The target is an ABC transporter substrate-binding protein from Clostridium, possibly a single domain of it. Its site combines a helical stretch with neighbouring strands and loops, and mixes charged and hydrophobic side chains.

Target sequence: MFNRIITRFVSRKGIVIKNLKDLSGKKIAVPQFGNTQDLTLRKILSDNGLKDKTKGGTVEVRQAANADILALLQKGDIDAALVPEPWGSRLIKEKSANIILDYKDVFR

Starting nanobody (VHH) binder: EVQLVESGGGLVQPGGSLRLSCAASGFTFDDVNMAWFRQAPGKEREFVAESYDPDNIYYGASVVGRFTMSRDDSKNTVYLQMNSLRAEDTAVYYCAALDLSSEKEASYYWGQGTLVTVSS

Modelled complex:
């Protein structure tokens, strides 16, 4: 059975994320703590030896509405975000963010 | 009604090539991502390629450099040219469409799939 919630992981222009360990020290937004995007991010961090700052790690995890992500990325207030479609693809099609590839587990 | 119909699957030898087609109806390609996914037996669906527009196409790491996606908006059709095929490319290949104009969370519309078997 196909996963019906599609999450994109995107980063702002002006930074380079070549692999998921590069997320160390970054500010990452999710739409709502406890939702699919948040749980996916927590798993990505754990699988790469990273933690949220509130758990003693280096990654700052924030909540931000999907509609606010573009402005936050452009201002540099966040470095990356997990967002449900169509929000992620709109950013990529507009060339306002880079896709962080290699997160295929979120397609499930 | 949205319909996606894949064709072009079949049996091919390792190192060979196939070209898959997906005929779309019920929508135009404006504000739509077209994509290819595949699913091998017993495995999860895997991202293959996605077109945001004719000049903005992304590939999965396992196929980049070997597969080429294209679209012909005048025929409402997308293609997947698969070169240098390997046994691990054996899967059912699905065409998918993602409506970017939705005001709520969007999901893919799926075709029924076409089987590609890469075997000696």
């Amino acid at each position: 059975m196909f996963n019906r919630i599609i999450t994109r992981f995107v980063s702002r222009k002006g930074i380079v994320i070549k692999n998921l360990k590069d997320l160390s020290g970054k500010k990452i937004a999710v739409p709502q703590f406890g939702n699919t995007q948040d749980l996916t991010l927590r798993k990505i961090l754990s699988d790469n030896g990273l933690k949220d700052k509130t758990k003693g790690g280096t990654v700052e995890v924030r909540q931000a509405a999907n509609a606010d992500i573009l402005a936050l990325l452009q201002k540099g207030d966040i470095d990356a975000a997990l967002v449900p479609e169509p929000w992620g693809s709109r950013l990529i099609k507009e060339k306002s963010a880079n896709i962080i590839l290699d997160y295929k587990d979120v397609f499930r | 009604e949205v319909q996606l119909v894949e064709s072009g699957g079949g049996l091919v030898q390792p190192g060979g090539s196939l070209r898959l087609s997906c005929a779309a109806s019920g929508f135009t390609f404006d504000d739509v991502n077209m994509a290819w996914f595949r699913q091998a037996p017993g495995k999860e669906r895997e991202f293959v390629a996605e077109s945001y527009d004719p000049d903005n196409i992304y590939y999965g790491a396992s196929v980049v450099g070997r597969f080429t996606m294209s679209r012909d908006d005048s025929k409402n059709t997308v293609y997947l040219q698969m070169n240098s095929l390997r046994a691990e490319d054996t899967a059912v290949y699905y065409c998918a469409a993602l409506d970017l104009s939705s005001e709520k969370e969007a999901s893919y519309y799926w075709g029924q799939g076409t089987l590609v078997t890469v075997s000696s």

Numbering is sequential along each chain and follows no antibody scheme. Residues belong to the binder unless marked as the target's. All structures and effects on binding are computational predictions, not measurements.

## Round 1

The starting design receives D30I, Y52F, K104E and E105Y. Y52 in CDR2 rests on target S89 and I92, while D30 in CDR1 has no steady partner. In CDR3, K104 grazes target E85 and P86, and E105 meets target P84.

The set merits a look because it improves predicted binding, and it becomes the parent. The pose shifts: F52 adds packing against target R8 and K93 and a backbone hydrogen bond with the latter, and N56 bonds to the target I92 backbone. E104 and Y105 touch only lightly, and CDR3 loses three hydrogen bonds. Removing the hydroxyl may let ring 52 settle better, though no mutation is isolated.

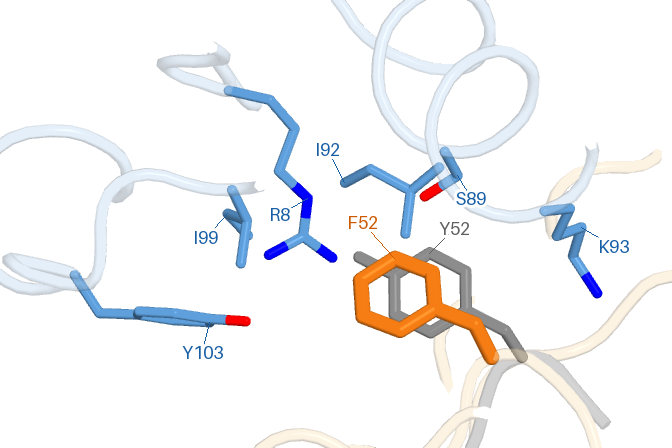
Y52F near target S89, I92 and K93, with the old side chain gray, the new one orange and target residues blue. Here and below, any dashes link polar atoms that lie close in one sampled model; the description keeps to bonds found in a majority of the models.

## Round 2

F52E replaces that ring, and L100V shortens a CDR3 leucine lying against target P86 and S89.

What the pair produces is far weaker predicted binding, and the parent stays. No reliable pose emerges. A carboxylate plausibly suits the hydrophobic target I92 poorly.

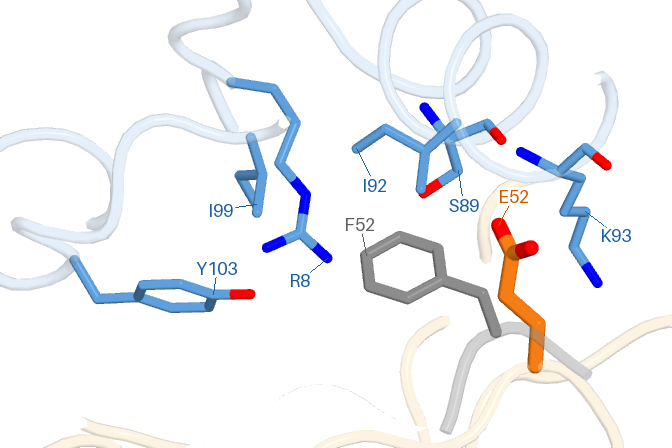
F52E overlaid on the parent's pose, near target I92 and K93.

## Round 3

N56D and Y58N alter CDR2, while L98G and L100D alter CDR3. N56 bonds to target I92, Y58 covers target I92, I99 and L101, and the leucines contact target E85, P86 and S89.

Predicted binding after these mutations: greatly reduced, so they are dropped. The binder cannot be placed confidently, perhaps because three packing side chains go at once.

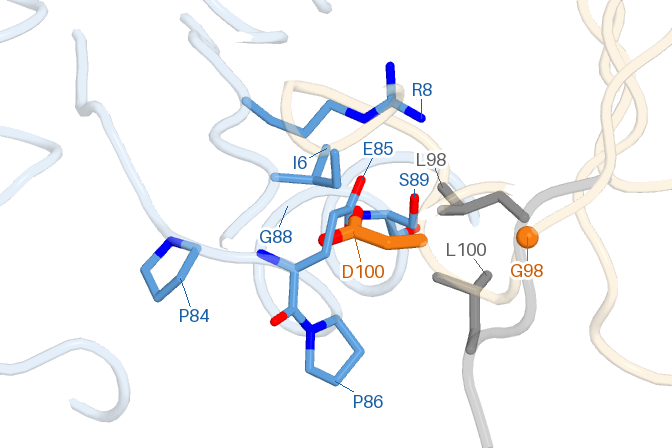
L100D and L98G overlaid on the parent's pose, near target E85, P86 and S89.

## Round 4

F52E and N56Y change two partners of target I92. Y59W and Y105Q change tyrosines that only brush the target, at its L101 and around its E85 respectively.

The combination is notable for sharply impairing predicted binding, and is discarded. Its pose is uncertain. F52E, shared with round 2, is a reasonable suspect.

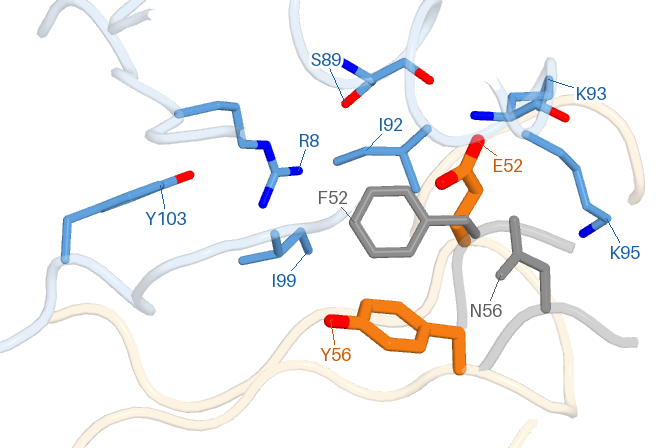
F52E and N56Y near target I92, K93 and K95.

## Round 5

Y59H alters the light contact with target L101, and L98P replaces the leucine against target E85.

What results is much weaker predicted binding, leaving the parent in place. No dependable pose is found. Proline may distort the base of CDR3 as well as removing packing surface.

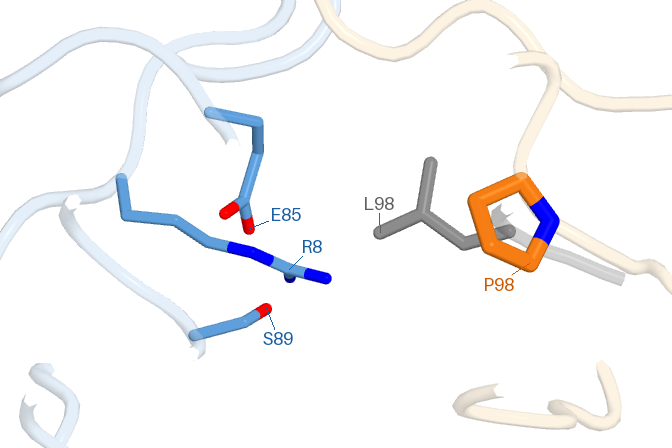
L98P overlaid on the parent's pose, near target R8, E85 and S89.

## Round 6

N33Q, Y59S, L100F and Y108S span all three CDRs. N33 hydrogen-bonds to target S89, Y59 grazes target L101, L100 meets target P86 and S89, and Y108 lies on target F107.

Modelled binding after this set: far lower, and the parent stands. With the pose unresolved, crowding at position 100 and lost aromatic packing at 108 are only possibilities.

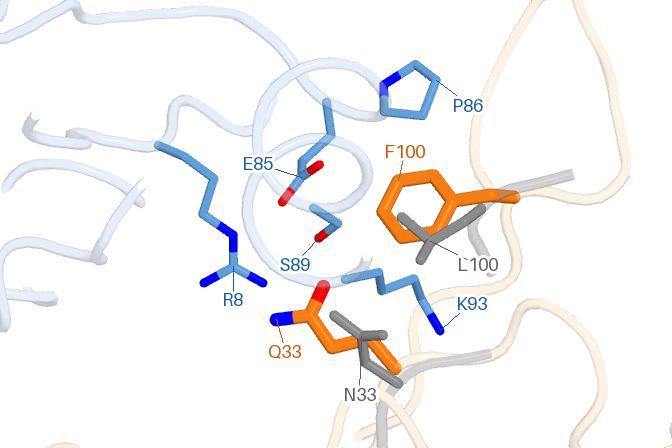
L100F and N33Q overlaid on the parent's pose, near target P86 and S89.

## Round 7

The mutations are D55W, N56Y, E104H and S107L. N56 bonds to the target I92 backbone, while D55, E104 and S107 skim target K95, E85 and I6, respectively.

They are of interest because they impair predicted binding, and are not kept. In a shifted pose, Y56 packs against target I92 without the hydrogen bond, and Y58 leaves that residue. W55 and L107 find no steady partner. These losses may outweigh two regained backbone bonds to target R90.

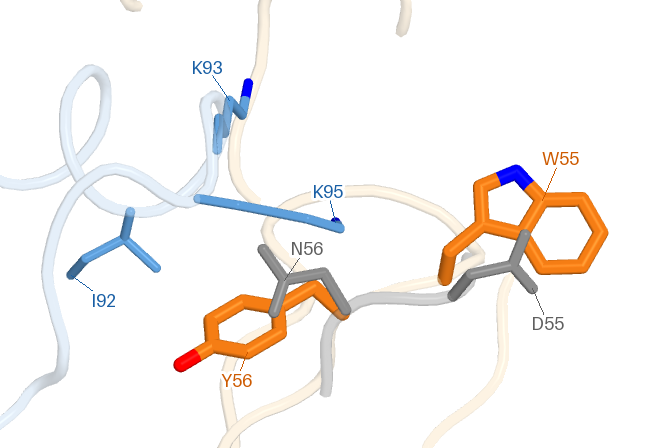
N56Y and D55W near target I92, K93 and K95.

## Round 8

E50A and D53N remove two CDR2 charges. E50 forms a salt bridge with target R8 and a hydrogen bond with target Y103, whereas D53 scarcely reaches target K93.

What this produces is far weaker computed binding, so both acids stay. No pose is trustworthy, but the missing salt bridge is the likelier cause.

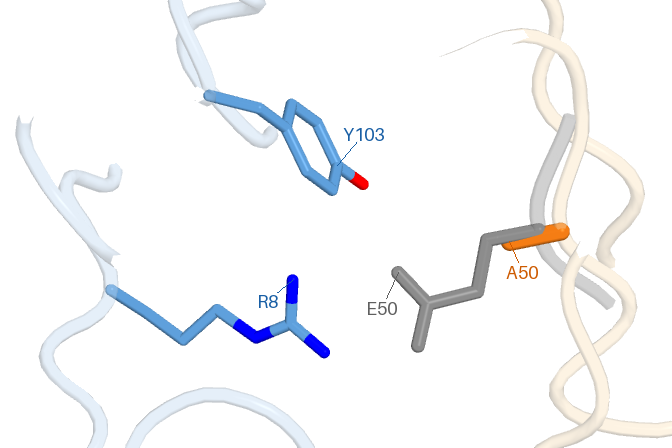
E50A overlaid on the parent's pose, near target R8 and Y103.

## Round 9

N56A removes the amide bonded to target I92, and Y58P removes the ring across target I92, I99 and L101.

Expected binding after the pair: greatly reduced, and the parent is retained. The model settles on no clear pose. Beyond the deleted contacts, proline may disturb the CDR2 strand.

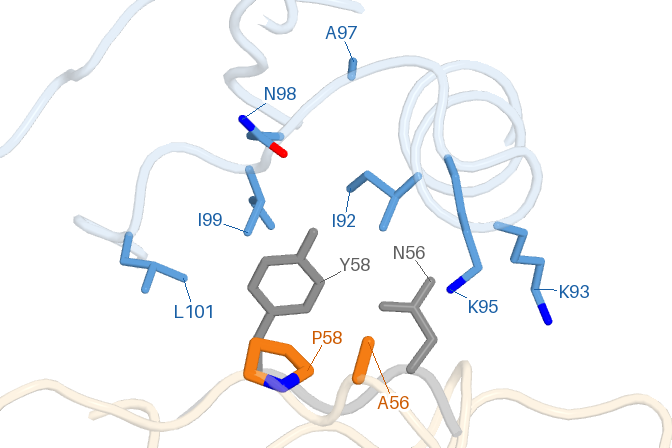
Y58P and N56A overlaid on the parent's pose, near target I92, I99 and L101.

## Round 10

N33V replaces a CDR1 hydrogen-bond partner of target S89. S102A trims a CDR3 serine that lightly touches target P86 and R90.

The pair deserves attention because it improves predicted binding, giving a new parent. V33 only grazes target S89, and L100 leaves target P86. However, backbone hydrogen bonds now link A102 and L100 to target R90 and I30 to target K93, and Y105 rests on target P84. Better seating of the loops may repay the lost bond.

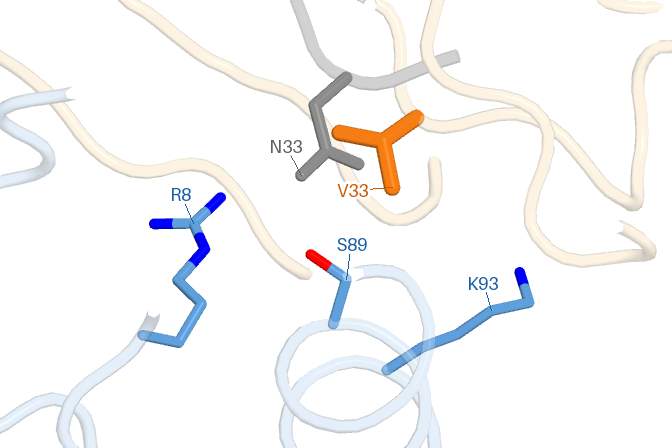
N33V near target R8, S89 and K93.

## Round 11

F52Y, L100W, S101Q and A102L each enlarge a side chain. F52 covers target S89, I92 and K93. L100 and A102 make backbone bonds to target R90, which S101 brushes.

What they produce is much weaker predicted binding, and none is kept. The pose is indeterminate, possibly because the added bulk holds CDR3 away from the helix.

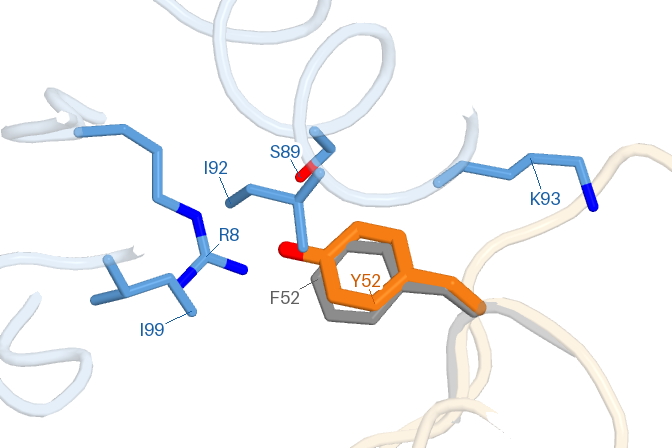
F52Y overlaid on the parent's pose, near target S89, I92 and K93.

## Round 12

V32Y, Y58R, Y59E and S101T come together. Y58 lies on target I99, S101 skims target R90, and V32 and Y59 have no steady contact.

Predicted binding after these four: improved, making this the parent. R58 still meets target I99 and adds a salt bridge to target D102, despite nearing the like charge of target R8. L98 and A102 gain packing on target P86. The other mutated positions gain no contacts, so the bridge is a plausible but unisolated explanation.

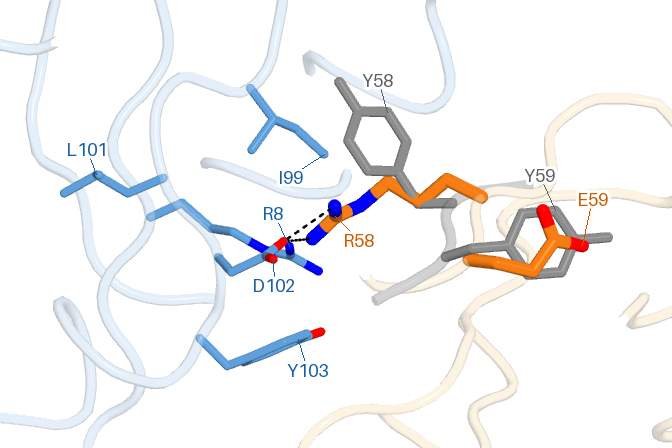
Y58R and Y59E near target R8, I99 and D102.

## Round 13

E50W replaces the acid paired with target R8. S107N changes a CDR3 serine at the edge of target N3, R4 and I6.

This is worth noting because predicted binding falls steeply, and the parent stays. No credible pose remains. As in round 8, losing the salt bridge probably matters.

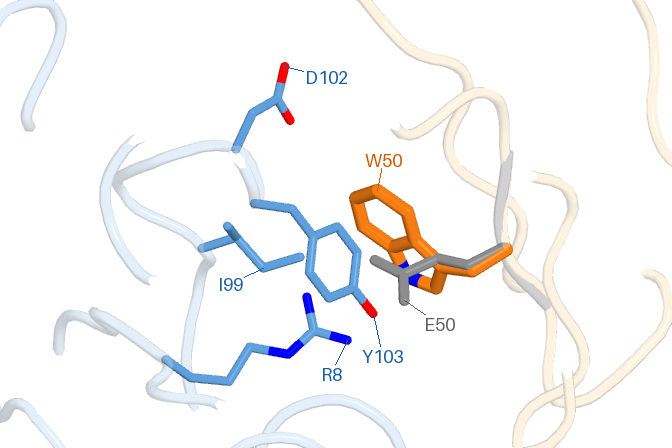
E50W overlaid on the parent's pose, near target R8 and Y103.

## Round 14

The mutations are I30D, R58K, T101S and Y105D. I30 makes a backbone bond to target K93, R58 pairs with target D102, T101 grazes target R90, and Y105 spans target I5 and P84.

What they yield is weaker predicted binding, so they are dropped. K58 preserves its bridge, and D53 gains one with target K93. However, D30 lacks the backbone bond, D105 leaves target I5, and CDR3 loses some packing on target P86 and a bond to target W87. Loosened loops seem a likelier cause than the lysine.

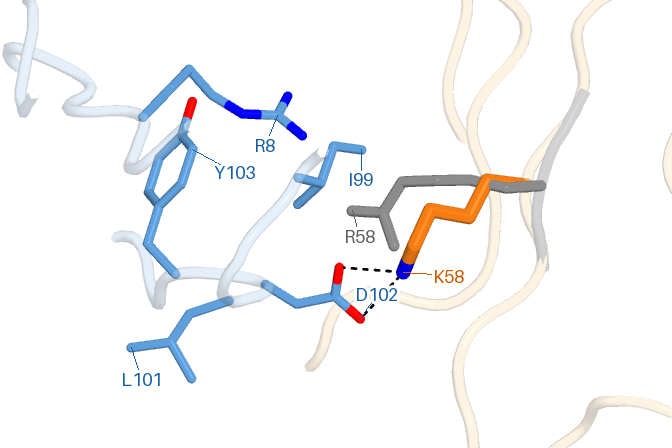
R58K near target R8, I99 and D102.

## Round 15

E50Q neutralizes the partner of target R8. L98F, L100M and Y105W alter CDR3 packing, respectively against target E85 and P86, target S89, R90 and K93, and target I5 and P84.

Computed binding after this set: sharply reduced, and the parent holds. No pose is reliable. The bridging charge is again absent, though larger rings could also crowd CDR3.

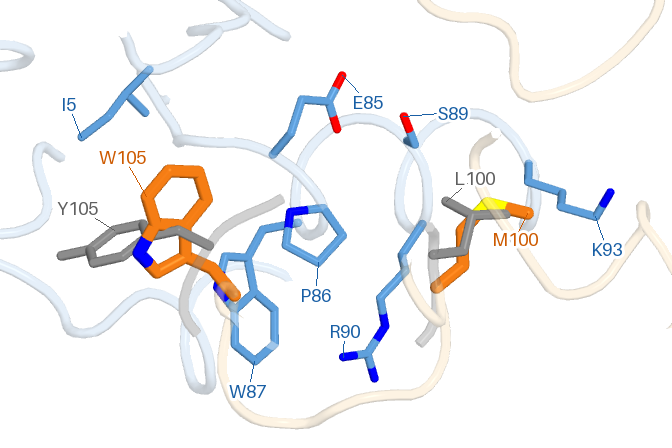
L100M and Y105W near target I5, P86, S89 and R90.

## Round 16

R58Y, T101E, A106R and Y108L are combined. R58 bridges to target D102, and T101 brushes target R90. A106 sits against target E85 and P86, bonding backbone to backbone with the former, and Y108 covers target I6 and Y103.

The set merits a look because it greatly impairs predicted binding, and it is discarded. Y58 packs without a salt bridge, R106 loses the backbone bond, and L108 retains only target I6. F47 and S107 gain some packing. Since earlier parents carry Y58, the CDR3 mutations probably contribute.

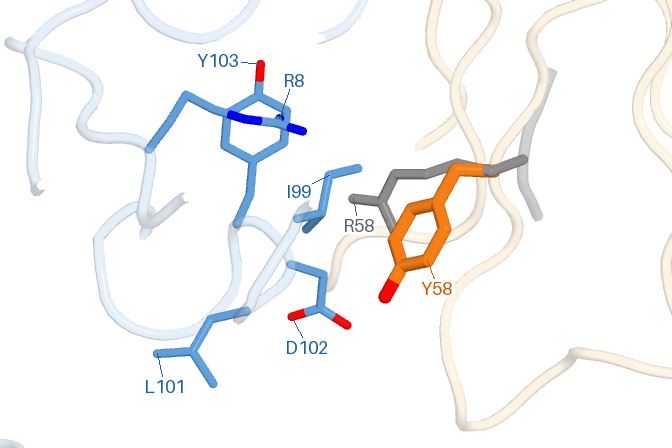
R58Y near target I99 and D102.

## Round 17

F52G removes the ring lying on target S89, I92 and K93. S107L enlarges the serine skimming target N3, R4 and I6.

What this produces is far weaker modelled binding, and neither is kept. G52 retains only the backbone bond to target K93. L107 gains packing against target N3, R4 and I5, which apparently cannot replace the ring.

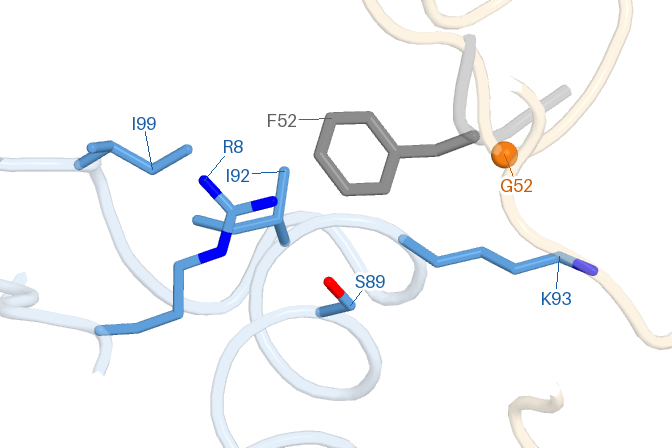
F52G near target S89, I92 and K93.

## Round 18

D99L changes a CDR3 acid that just reaches target P86, and Y105I replaces the ring spanning target I5 and P84.

Predicted binding after the pair: reduced, so the parent stays. L99 adds no contact, and I105 meets only target P84. I30 loses its bond to target K93, and A106 its packing on target E85. As in round 14, a shorter residue 105 may support CDR3 less well.

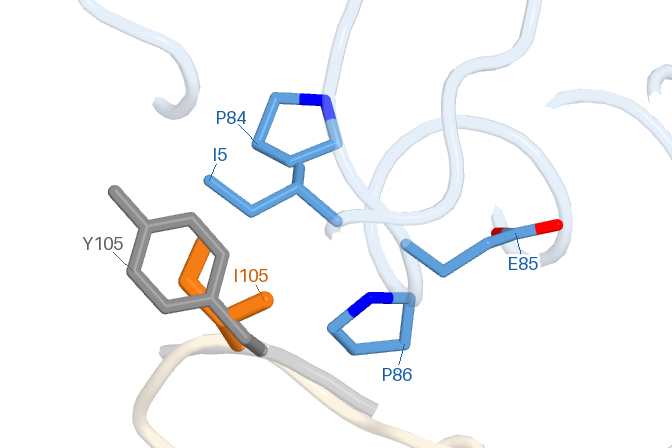
Y105I near target I5 and P84.

## Final design

The best design comes from round 12 and carries D30I, V32Y, N33V, Y52F, Y58R, Y59E, S101T, S102A, K104E and E105Y. Its predicted binding is far better than that of the start, with a moderately confident interface.

Final sequence: EVQLVESGGGLVQPGGSLRLSCAASGFTFIDYVMAWFRQAPGKEREFVAESFDPDNIREGASVVGRFTMSRDDSKNTVYLQMNSLRAEDTAVYYCAALDLTAEEYASYYWGQGTLVTVSS

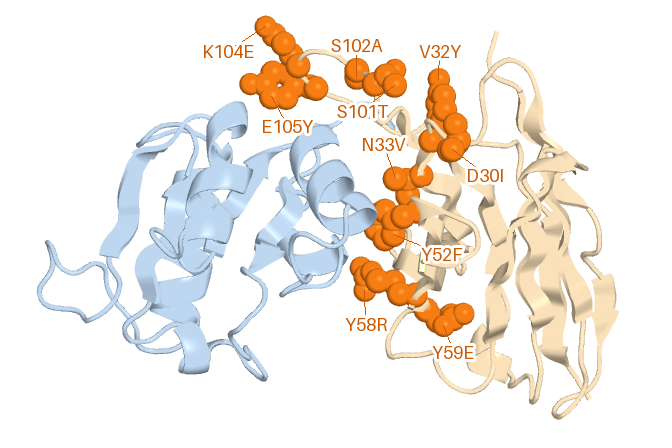
The final complex, with the target pale blue, the binder pale orange and side chains differing from the start as orange spheres.

## What the predictions favor

Every round combines mutations, so preferences at single positions are inferences. In CDR2, the predictions favor an acid at 50 facing target R8, phenylalanine at 52 over target S89, I92 and K93, and asparagine at 56 for the target I92 backbone. A long basic residue at 58 can both cover target I99 and reach target D102.

In CDR3, they favor leucines at 98 and 100, and tyrosines at 105 and 108 to span separate target segments. Alanines at 102 and 106 appear to let the backbone approach target R90 and E85.

They disfavor neutralizing position 50, removing the ring at 52, placing proline at 58 or 98, and adding bulk where CDR3 lies close against the target's helix.